# Tuning an antibody interface against ribonuclease HII

The starting design is an antibody Fv, with a heavy chain (HC) and a light chain (LC), modelled against a ribonuclease HII (UniProt B0R6T4).

Target sequence: MARFGVDEAGKGPVLGSMFAAAVAGDPAAVPDGVADSKRLSADRRAELDDRVRASMRVGVAEVPVDRIDDPETDMNTLTVAAQADALGRVVADGMAGYVDAGDVNEQRFGRRVANRVAADVAVTAEHGADDEYDLVAAASIVAKVARDAHVDALAAAFDADIGSGYPSDSTTREFLAAYVREHGELPECARASWQTSRDALGAAEQSALDEF

Starting design: VH: EVQLVESGGGLVKPGGSLRLSCAASGQSFSEAWMSWVRQAPGKGLEWVGRIKSRYDSETTDYAAPVQGRFTISRDDSKNTLYLQMNSLKTEDTAVYYCTSETREESGYYFSRWGQGTLVTVSS VL: DVQMTQSPSSLSASVGDRVTITCRASQGISSALAWYQQRPGKAPNLLIYDASSLENGVPSRFSGSGSGTDFTLTISTLQPEDFATYYCQQANSFPLTFGQGTKVEIK

In silico complex, binder last:
Amino acid sequence: MARFGVDEAGKGPVLGSMFAAAVAGDPAAVPDGVADSKRLSADRRAELDDRVRASMRVGVAEVPVDRIDDPETDMNTLTVAAQADALGRVVADGMAGYVDAGDVNEQRFGRRVANRVAADVAVTAEHGADDEYDLVAAASIVAKVARDAHVDALAAAFDADIGSGYPSDSTTREFLAAYVREHGELPECARASWQTSRDALGAAEQSALDEF
Amino acid sequence: EVQLVESGGGLVKPGGSLRLSCAASGQSFSEAWMSWVRQAPGKGLEWVGRIKSRYDSETTDYAAPVQGRFTISRDDSKNTLYLQMNSLKTEDTAVYYCTSETREESGYYFSRWGQGTLVTVSS
Amino acid sequence: DVQMTQSPSSLSASVGDRVTITCRASQGISSALAWYQQRPGKAPNLLIYDASSLENGVPSRFSGSGSGTDFTLTISTLQPEDFATYYCQQANSFPLTFGQGTKVEIK
């Protein structure tokens, strides 16, 4: 009857946190439209997020930059931990559900998530689970909305347009370059271990040398 | 489920260069940390180097004997891992395995292996 | 670098024997140890990760134990397909390193 779905957002950006979300409840109660999540506008996602939270149990976990930059870990392990934390907020013993696999081996990923949840749960991990299971699609929306809100808060805190926070976003790269040029260091919201961050530091260093 | 197939091995003279390829099949190559492990004839296993996933900035790490001579790269659009070997020495003679790393609770392990490709460095 | 030392370097055994292989790390590695099997002419296979966790599809006659610096692979009832070389690998710190191998041969 009651099932769960789990996904994450913000694994690839150079700025800000990664988020995992878990959605639990009756699959029949999942709002219409979650299956189209990848094609939705930010406003439409926010509307669906409100509806999911109104009809389902929701857990969210944040992985901040300082954990992401910890050299003793990796993004796949952090994804396991975040999904397990989010899931642990909404499940009870005997529940079963699907998670979006964040590692090459689906069974191994699912086992690692289940092992970190205190409740006795049956986790099935699949690649592309958000395309196949409405509860996972709902979790994807919740995670993306949490990430969007986080990026908006960062932009407000820096009083700047920071773009999406992804390396491919020229606004994001321009923000990093300008900040490093002005302050001589990365902003706190930048993942220092990312190549984009290293490139921004290197470019600023080279520009200083060329001036002399 | 994921298969790894190496190619590009052969005979090369000391000081020469060779590029190995590893074709991966299946989903999620872009999430994988990939490694090269070698085995000299009749000898044990030796880790050569790795390249992390795009989510860990594709950073590379190399064993000391190959640092500065070998370069690992990846092309996620082609599901292919590469090993560029320059300034080859006779002690580089080995079967070269492509392998995918997995992270478990305590560390990194080599969960999937190709069949290997032989590189012989000889005058 | 963490050096991994296996004992013995080789052994002879009969089908049905209990076989024990040891691996010692030059410094503490907690439970970050794997065991691999390599049959002649083949690629290695992962048997055990995290010192004692059995990889999917590996027969239950294989078991691993230990933590810190001293680790053991046990084959409870040796089968004909188990004649191979076995390697330990520390997974705690860079660079990742292997033991020199233990060859298990038919008596």
């Amino acid at each position: 009857m009651a099932r769960f779905g789990v996904d994450e957002a913000g694994k690839g950006p150079v700025l800000g946190s990664m988020f995992a979300a878990a959605v639990a409840g009756d699959p029949a109660a999942v709002p219409d439209g979650v299956a189209d999540s990848k094609r939705l506008s930010a406003d439409r996602r926010a509307e669906l997020d409100d509806r999911v939270r109104a009809s389902m149990r929701v857990g969210v976990a944040e992985v901040p930059v300082d954990r992401i930059d910890d050299p003793e870990t990796d993004m796949n392990t952090l994804t396991v931990a975040a999904q397990a934390d989010a899931l642990g907020r909404v499940v009870a013993d005997g529940m079963a559900g699907y998670v979006d696999a964040g590692d090459v081996n689906e069974q191994r990923f699912g086992r690692r998530v289940a092992n970190r949840v205190a409740a006795d749960v049956a986790v099935t991990a699949e690649h592309g689970a958000d395309d196949e299971y409405d509860l996972v699609a709902a979790a994807s929306i919740v995670a993306k909305v949490a990430r969007d809100a986080h990026v908006d808060a960062l932009a407000a805190a820096f009083d700047a347009d920071i773009g999406s926070g992804y390396p491919s976003d020229s606004t994001t790269r321009e923000f990093l370059a300008a900040y490093v040029r002005e302050h001589g260091e990365l902003p706190e919201c930048a993942r220092a271990s990312w190549q984009t961050s290293r490139d921004a530091l290197g470019a600023a260093e080279q520009s200083a040398l060329d001036e002399f | 489920e994921v298969q790894l197939v190496e190619s590009g091995g052969g005979l090369v003279k000391p000081g020469g260069s060779l590029r190995l390829s590893c074709a991966a099949s299946g989903q999620s190559f872009s999430e994988a940390w990939m490694s090269w492990v070698r085995q000299a004839p009749g000898k044990g296993l030796e880790w050569v180097g790795r390249i992390k996933s795009r989510y860990d900035s594709e950073t590379t790490d190399y064993a000391a004997p190959v640092q500065g001579r070998f370069t690992i790269s990846r092309d996620d659009s082609k599901n292919t891992l590469y090993l560029q070997m320059n300034s080859l020495k006779t002690e580089d003679t080995a079967v070269y395995y492509c392998t995918s790393e997995t992270r478990e609770e305590s560390g990194y392990y080599f969960s999937r292996w190709g069949q290997g490709t032989l590189v012989t460095v000889s005058s | 670098d963490v050096q991994m030392t296996q004992s013995p370097s080789s052994l002879s055994a009969s089908v049905g024997d209990r076989v024990t292989i040891t691996c010692r790390a030059s410094q503490g590695i907690s439970s970050a140890l794997a065991w691999y099997q390599q049959r002649p002419g083949k690629a290695p296979n992962l048997l055990i990760y995290d010192a004692s966790s059995l990889e999917n599809g590996v027969p239950s006659r294989f078991s691993g134990s230990g933590s810190g610096t001293d680790f053991t692979l046990t084959i409870s009832t040796l089968q004909p397909e188990d004649f191979a070389t076995y390697y330990c690998q520390q997974a705690n710190s860079f660079p990742l390193t292997f033991g020199q191998g233990t060859k298990v041969e038919i008596k």

Numbering runs sequentially along each chain, with antibody residues marked HC or LC. In CDR-H1, HC S28 rests against target V104 and H127, and HC W33 against target D74. In CDR-H2, HC Y55 lies across target K11, G12 and M75. CDR-H3 faces an arginine-rich helix, where HC T102 and HC E104 meet target R108, as does LC E55 from CDR-L2.

Every structure and outcome here is a computed prediction, and none is measured in a laboratory.

## HC S111N

With HC S111N in CDR-H3, predicted binding is much weaker than at the start. The serine only grazes target R108, and the asparagine variant cannot be placed reliably on the target, so contacts offer no explanation. The starting design stays.

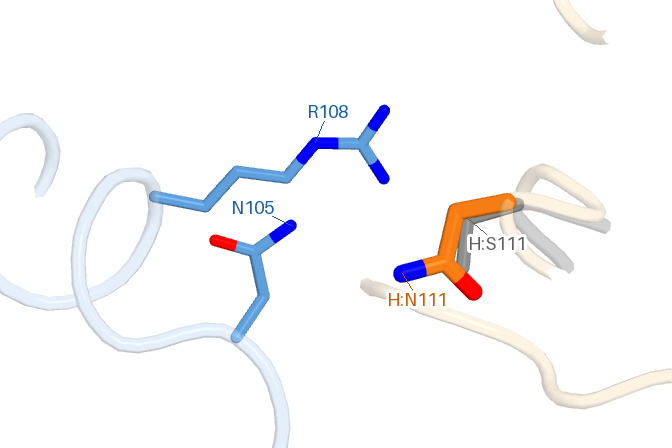
HC S111N beside target N105 and R108, with the old side chain in gray, the new one in orange and target residues in blue. Here and below, any dashes link polar atoms that lie close in one sampled model; the description keeps to bonds found in a majority of the models.

## HC E104Y

Changing CDR-H3 by HC E104Y leaves predicted affinity about level. The glutamate forms a salt bridge with target R108, whereas the tyrosine hydrogen-bonds to it, and both lie against it. That bond and new packing around target G102 and V104 may offset the lost charge pair. The glutamate is retained.

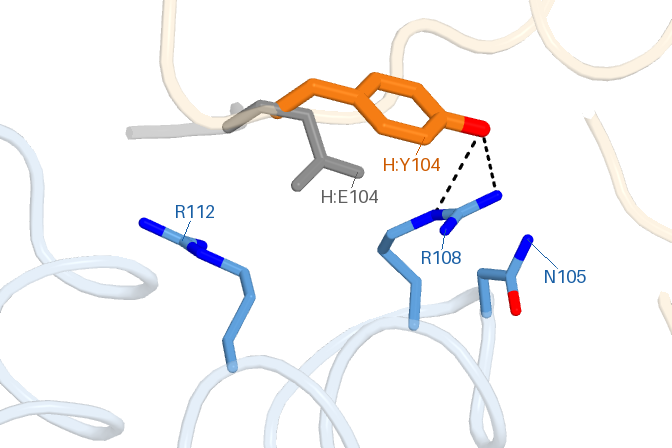
HC E104Y with target N105, R108 and R112.

## HC S111E

Predicted affinity rises sharply with HC S111E. Where serine hardly reaches the target, glutamate forms a salt bridge with target R108 and rests against target N105, hydrogen-bonding to it. Its greater length and negative charge probably suit the edge of this basic helix. This variant becomes the best design so far.

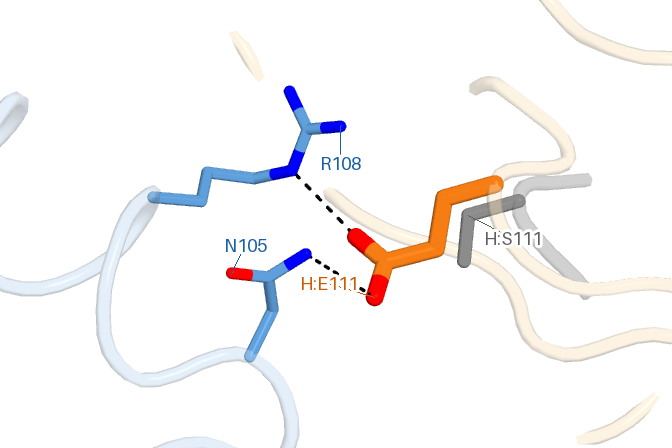
HC S111E with target N105 and R108.

## HC T102F

HC T102F, also in CDR-H3, makes little difference to predicted binding. Phenylalanine keeps threonine's packing against target R108 but cannot supply its hydrogen bond, and HC E104 loses its salt bridge to that arginine. The ring may just repay these losses, and the change is not kept.

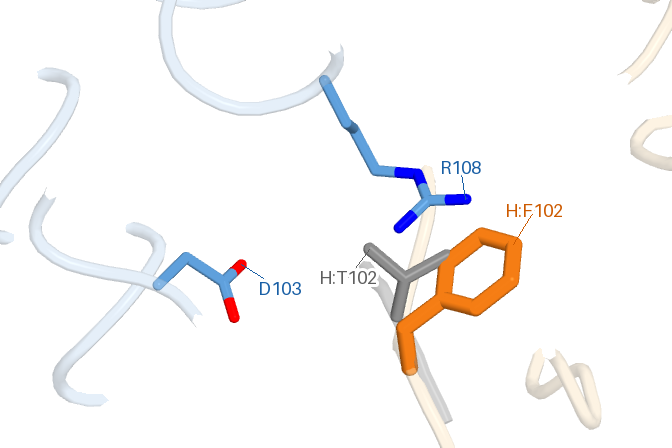
HC T102F near target D103 and R108.

## HC E111I

HC E111I is predicted to diminish binding greatly. Isoleucine still touches target R108, but the salt bridge and the contacts with target N105 disappear. This suggests that filling the space cannot replace glutamate's polar interactions. HC E111 stays.

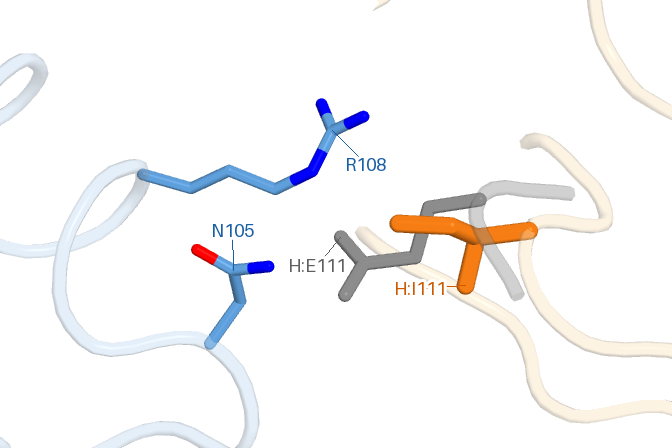
HC E111I with target N105 and R108.

## HC T102M

With HC T102M, predicted affinity falls. Methionine lies against target R108 without threonine's hydrogen bond. Phenylalanine gives up the same bond at no clear cost, so a flexible chain may compensate less well than a flat ring. The variant is set aside.

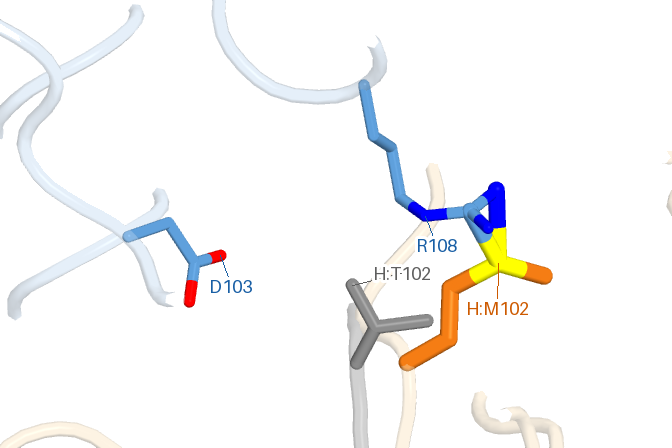
HC T102M near target D103 and R108.

## HC T102W

HC T102W is predicted to boost binding. Tryptophan also lies against target R108 without the hydrogen bond, but its broad, electron-rich ring may partner arginine better than phenylalanine or methionine does.

The surroundings shift too: HC E104 gains a salt bridge with target R112 and HC A32 meets target V104, while HC S28 lets go of target H127. The best design so far now carries HC W102 and HC E111.

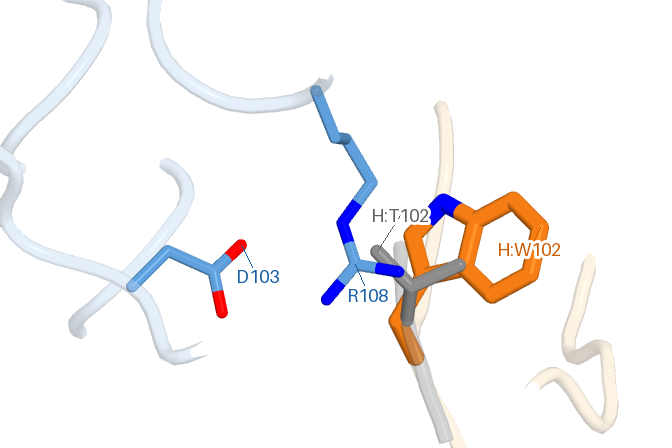
HC T102W near target D103 and R108.

## HC Q27W, HC S57Y and LC N56D

This variant combines HC Q27W in CDR-H1, HC S57Y in CDR-H2 and LC N56D in CDR-L2, and its predicted binding is far weaker. Beforehand, HC Q27 touches target H127, HC S57 hydrogen-bonds to the backbone of target S193, and LC N56 hydrogen-bonds to target Q107.

Afterwards, the modelled complex is too uncertain to interpret. The larger rings might crowd the interface, but no single change can be blamed, and none is kept.

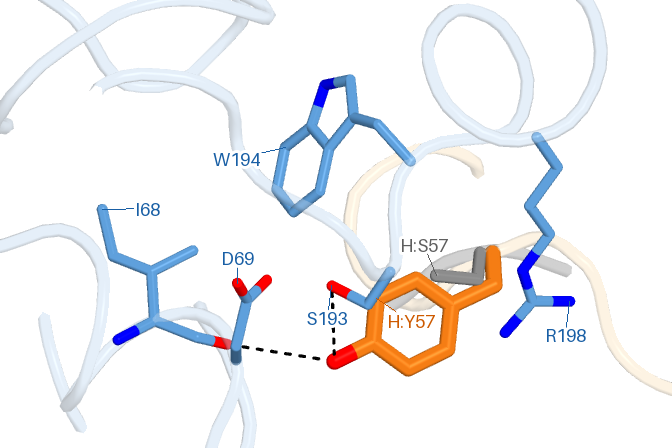
HC S57Y with target I68, D69, S193, W194 and R198.

## HC S100N, HC W102E and HC E104W

When CDR-H3 takes HC S100N, HC W102E and HC E104W together, predicted affinity falls steeply. HC N100 brushes target V104, where serine has no lasting contact. HC E102 forms a salt bridge with target R108 but sits near the negative charge of target D103. HC W104 spreads over target R108, R111 and R112, giving up glutamate's salt bridges to the latter two.

Repulsion and lost charge pairs are both plausible causes, though this variant cannot separate them. All three changes are dropped.

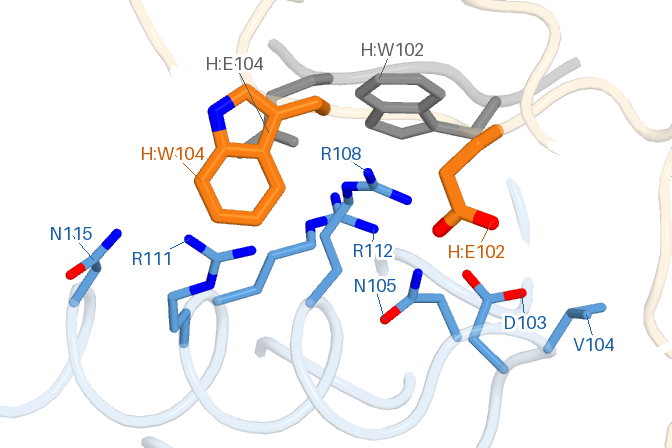
HC E104W and HC W102E with target residues including D103, R108, R111 and R112.

## HC S100Q

Predicted binding is essentially unchanged by HC S100Q. Glutamine reaches target V104, which serine does not, but HC A32 loses its own contact with that valine. One contact may simply replace another, and the change is not adopted.

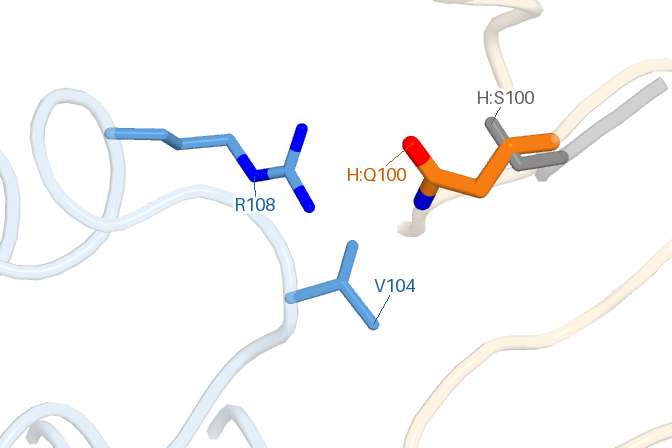
HC S100Q with target V104 and R108.

## HC E31S, HC S100T and HC R112Y

With HC E31S in CDR-H1, plus HC S100T and HC R112Y in CDR-H3, predicted binding is stronger. HC S31 replaces glutamate's salt bridge to target K11 with a hydrogen bond and sheds the contacts with target G102 and D103, while its backbone still bonds to target N76. HC T100, like serine, makes no lasting contact. HC Y112 leans on target N105 and hydrogen-bonds to it, whereas the arginine has no steady partner.

Removing a positive charge near the basic helix could help, but credit belongs to the group. All three changes enter the best design so far.

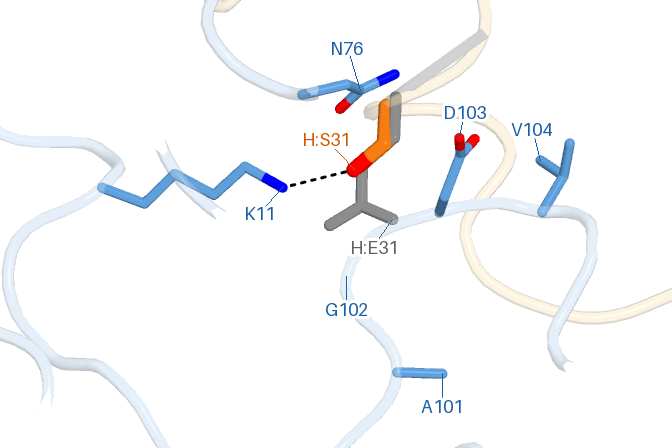
HC E31S with target K11, N76 and A101 through V104.

## LC E55S

LC E55S in CDR-L2 leaves predicted affinity about where it is. Although this glutamate pairs with target R108 in the starting design, it now only skims target N105, and serine has no persistent contact. There seems to be little to lose here. LC E55 is retained.

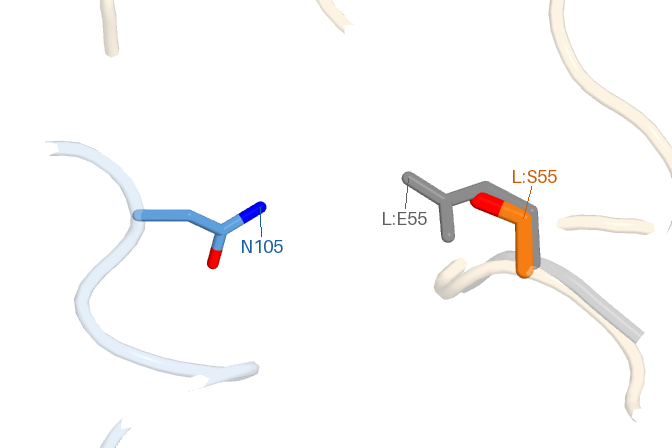
LC E55S near target N105.

## HC Y112Q

Predicted binding holds steady with HC Y112Q. Glutamine loses tyrosine's contacts with target N105, while others appear, including HC A32 against target V104. Either these compensate, or the tyrosine's contacts contribute little to the earlier combined gain. HC Y112 stays.

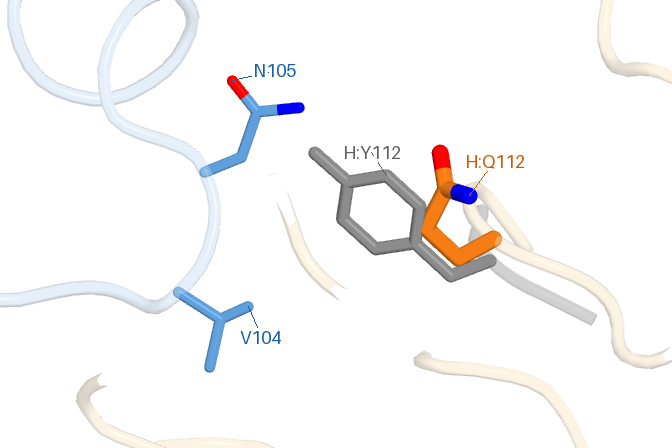
HC Y112Q with target V104 and N105.

## HC W102E

On its own, HC W102E is predicted to diminish binding. The ring's contact with target R108 is lost, and a carboxylate sits near target D103. HC E104 picks up a salt bridge to target R108, but this apparently does not offset the lost packing and likely repulsion. The tryptophan is kept.

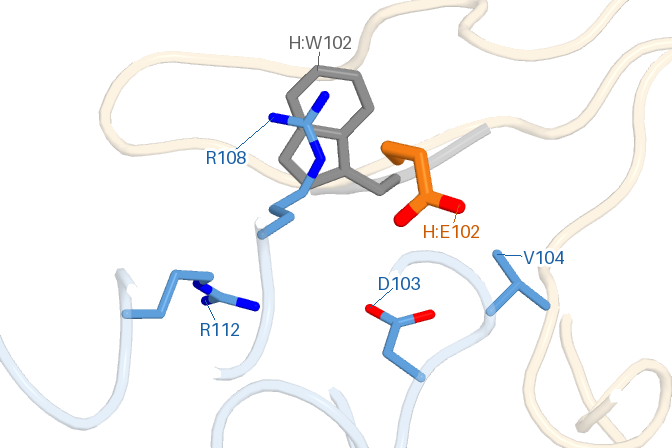
HC W102E with target D103, V104, R108 and R112.

## The final design and what the target favors

The best design overall carries HC E31S, S100T, T102W, S111E and R112Y. Its modelled interface is confident, and its predicted binding is much stronger than the starting design's.

Final design: VH: EVQLVESGGGLVKPGGSLRLSCAASGQSFSSAWMSWVRQAPGKGLEWVGRIKSRYDSETTDYAAPVQGRFTISRDDSKNTLYLQMNSLKTEDTAVYYCTTEWREESGYYFEYWGQGTLVTVSS VL: DVQMTQSPSSLSASVGDRVTITCRASQGISSALAWYQQRPGKAPNLLIYDASSLENGVPSRFSGSGSGTDFTLTISTLQPEDFATYYCQQANSFPLTFGQGTKVEIK

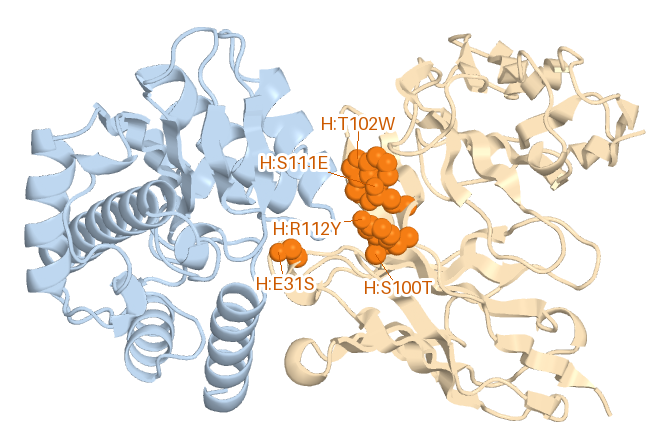
The final complex, with the target in pale blue, the antibody in pale orange and side chains that differ from the start as orange spheres.

The predictions most clearly favor two partners for target R108: a glutamate at HC 111, which also hydrogen-bonds to target N105, and a large aromatic ring at HC 102. HC E104 adds a negative charge opposite target R111, although tyrosine is tolerated there in the starting design. HC S31, T100 and Y112 are supported only as a set, and both HC 112 and LC 55 accept another polar side chain.

Elsewhere, the aromatic HC W33 and HC Y55 cover target D74, M75, K11 and G12, and the small HC S57 bonds to the backbone of target S193. These contacts appear in both the starting and final models, but none is tested alone.

The predictions argue against asparagine or isoleucine at HC 111, and against methionine or glutamate at HC 102. Negative charge appears to need careful placement even along this arginine-rich helix: it is favored where it reaches target R108 beside N105, and disfavored where it approaches target D103.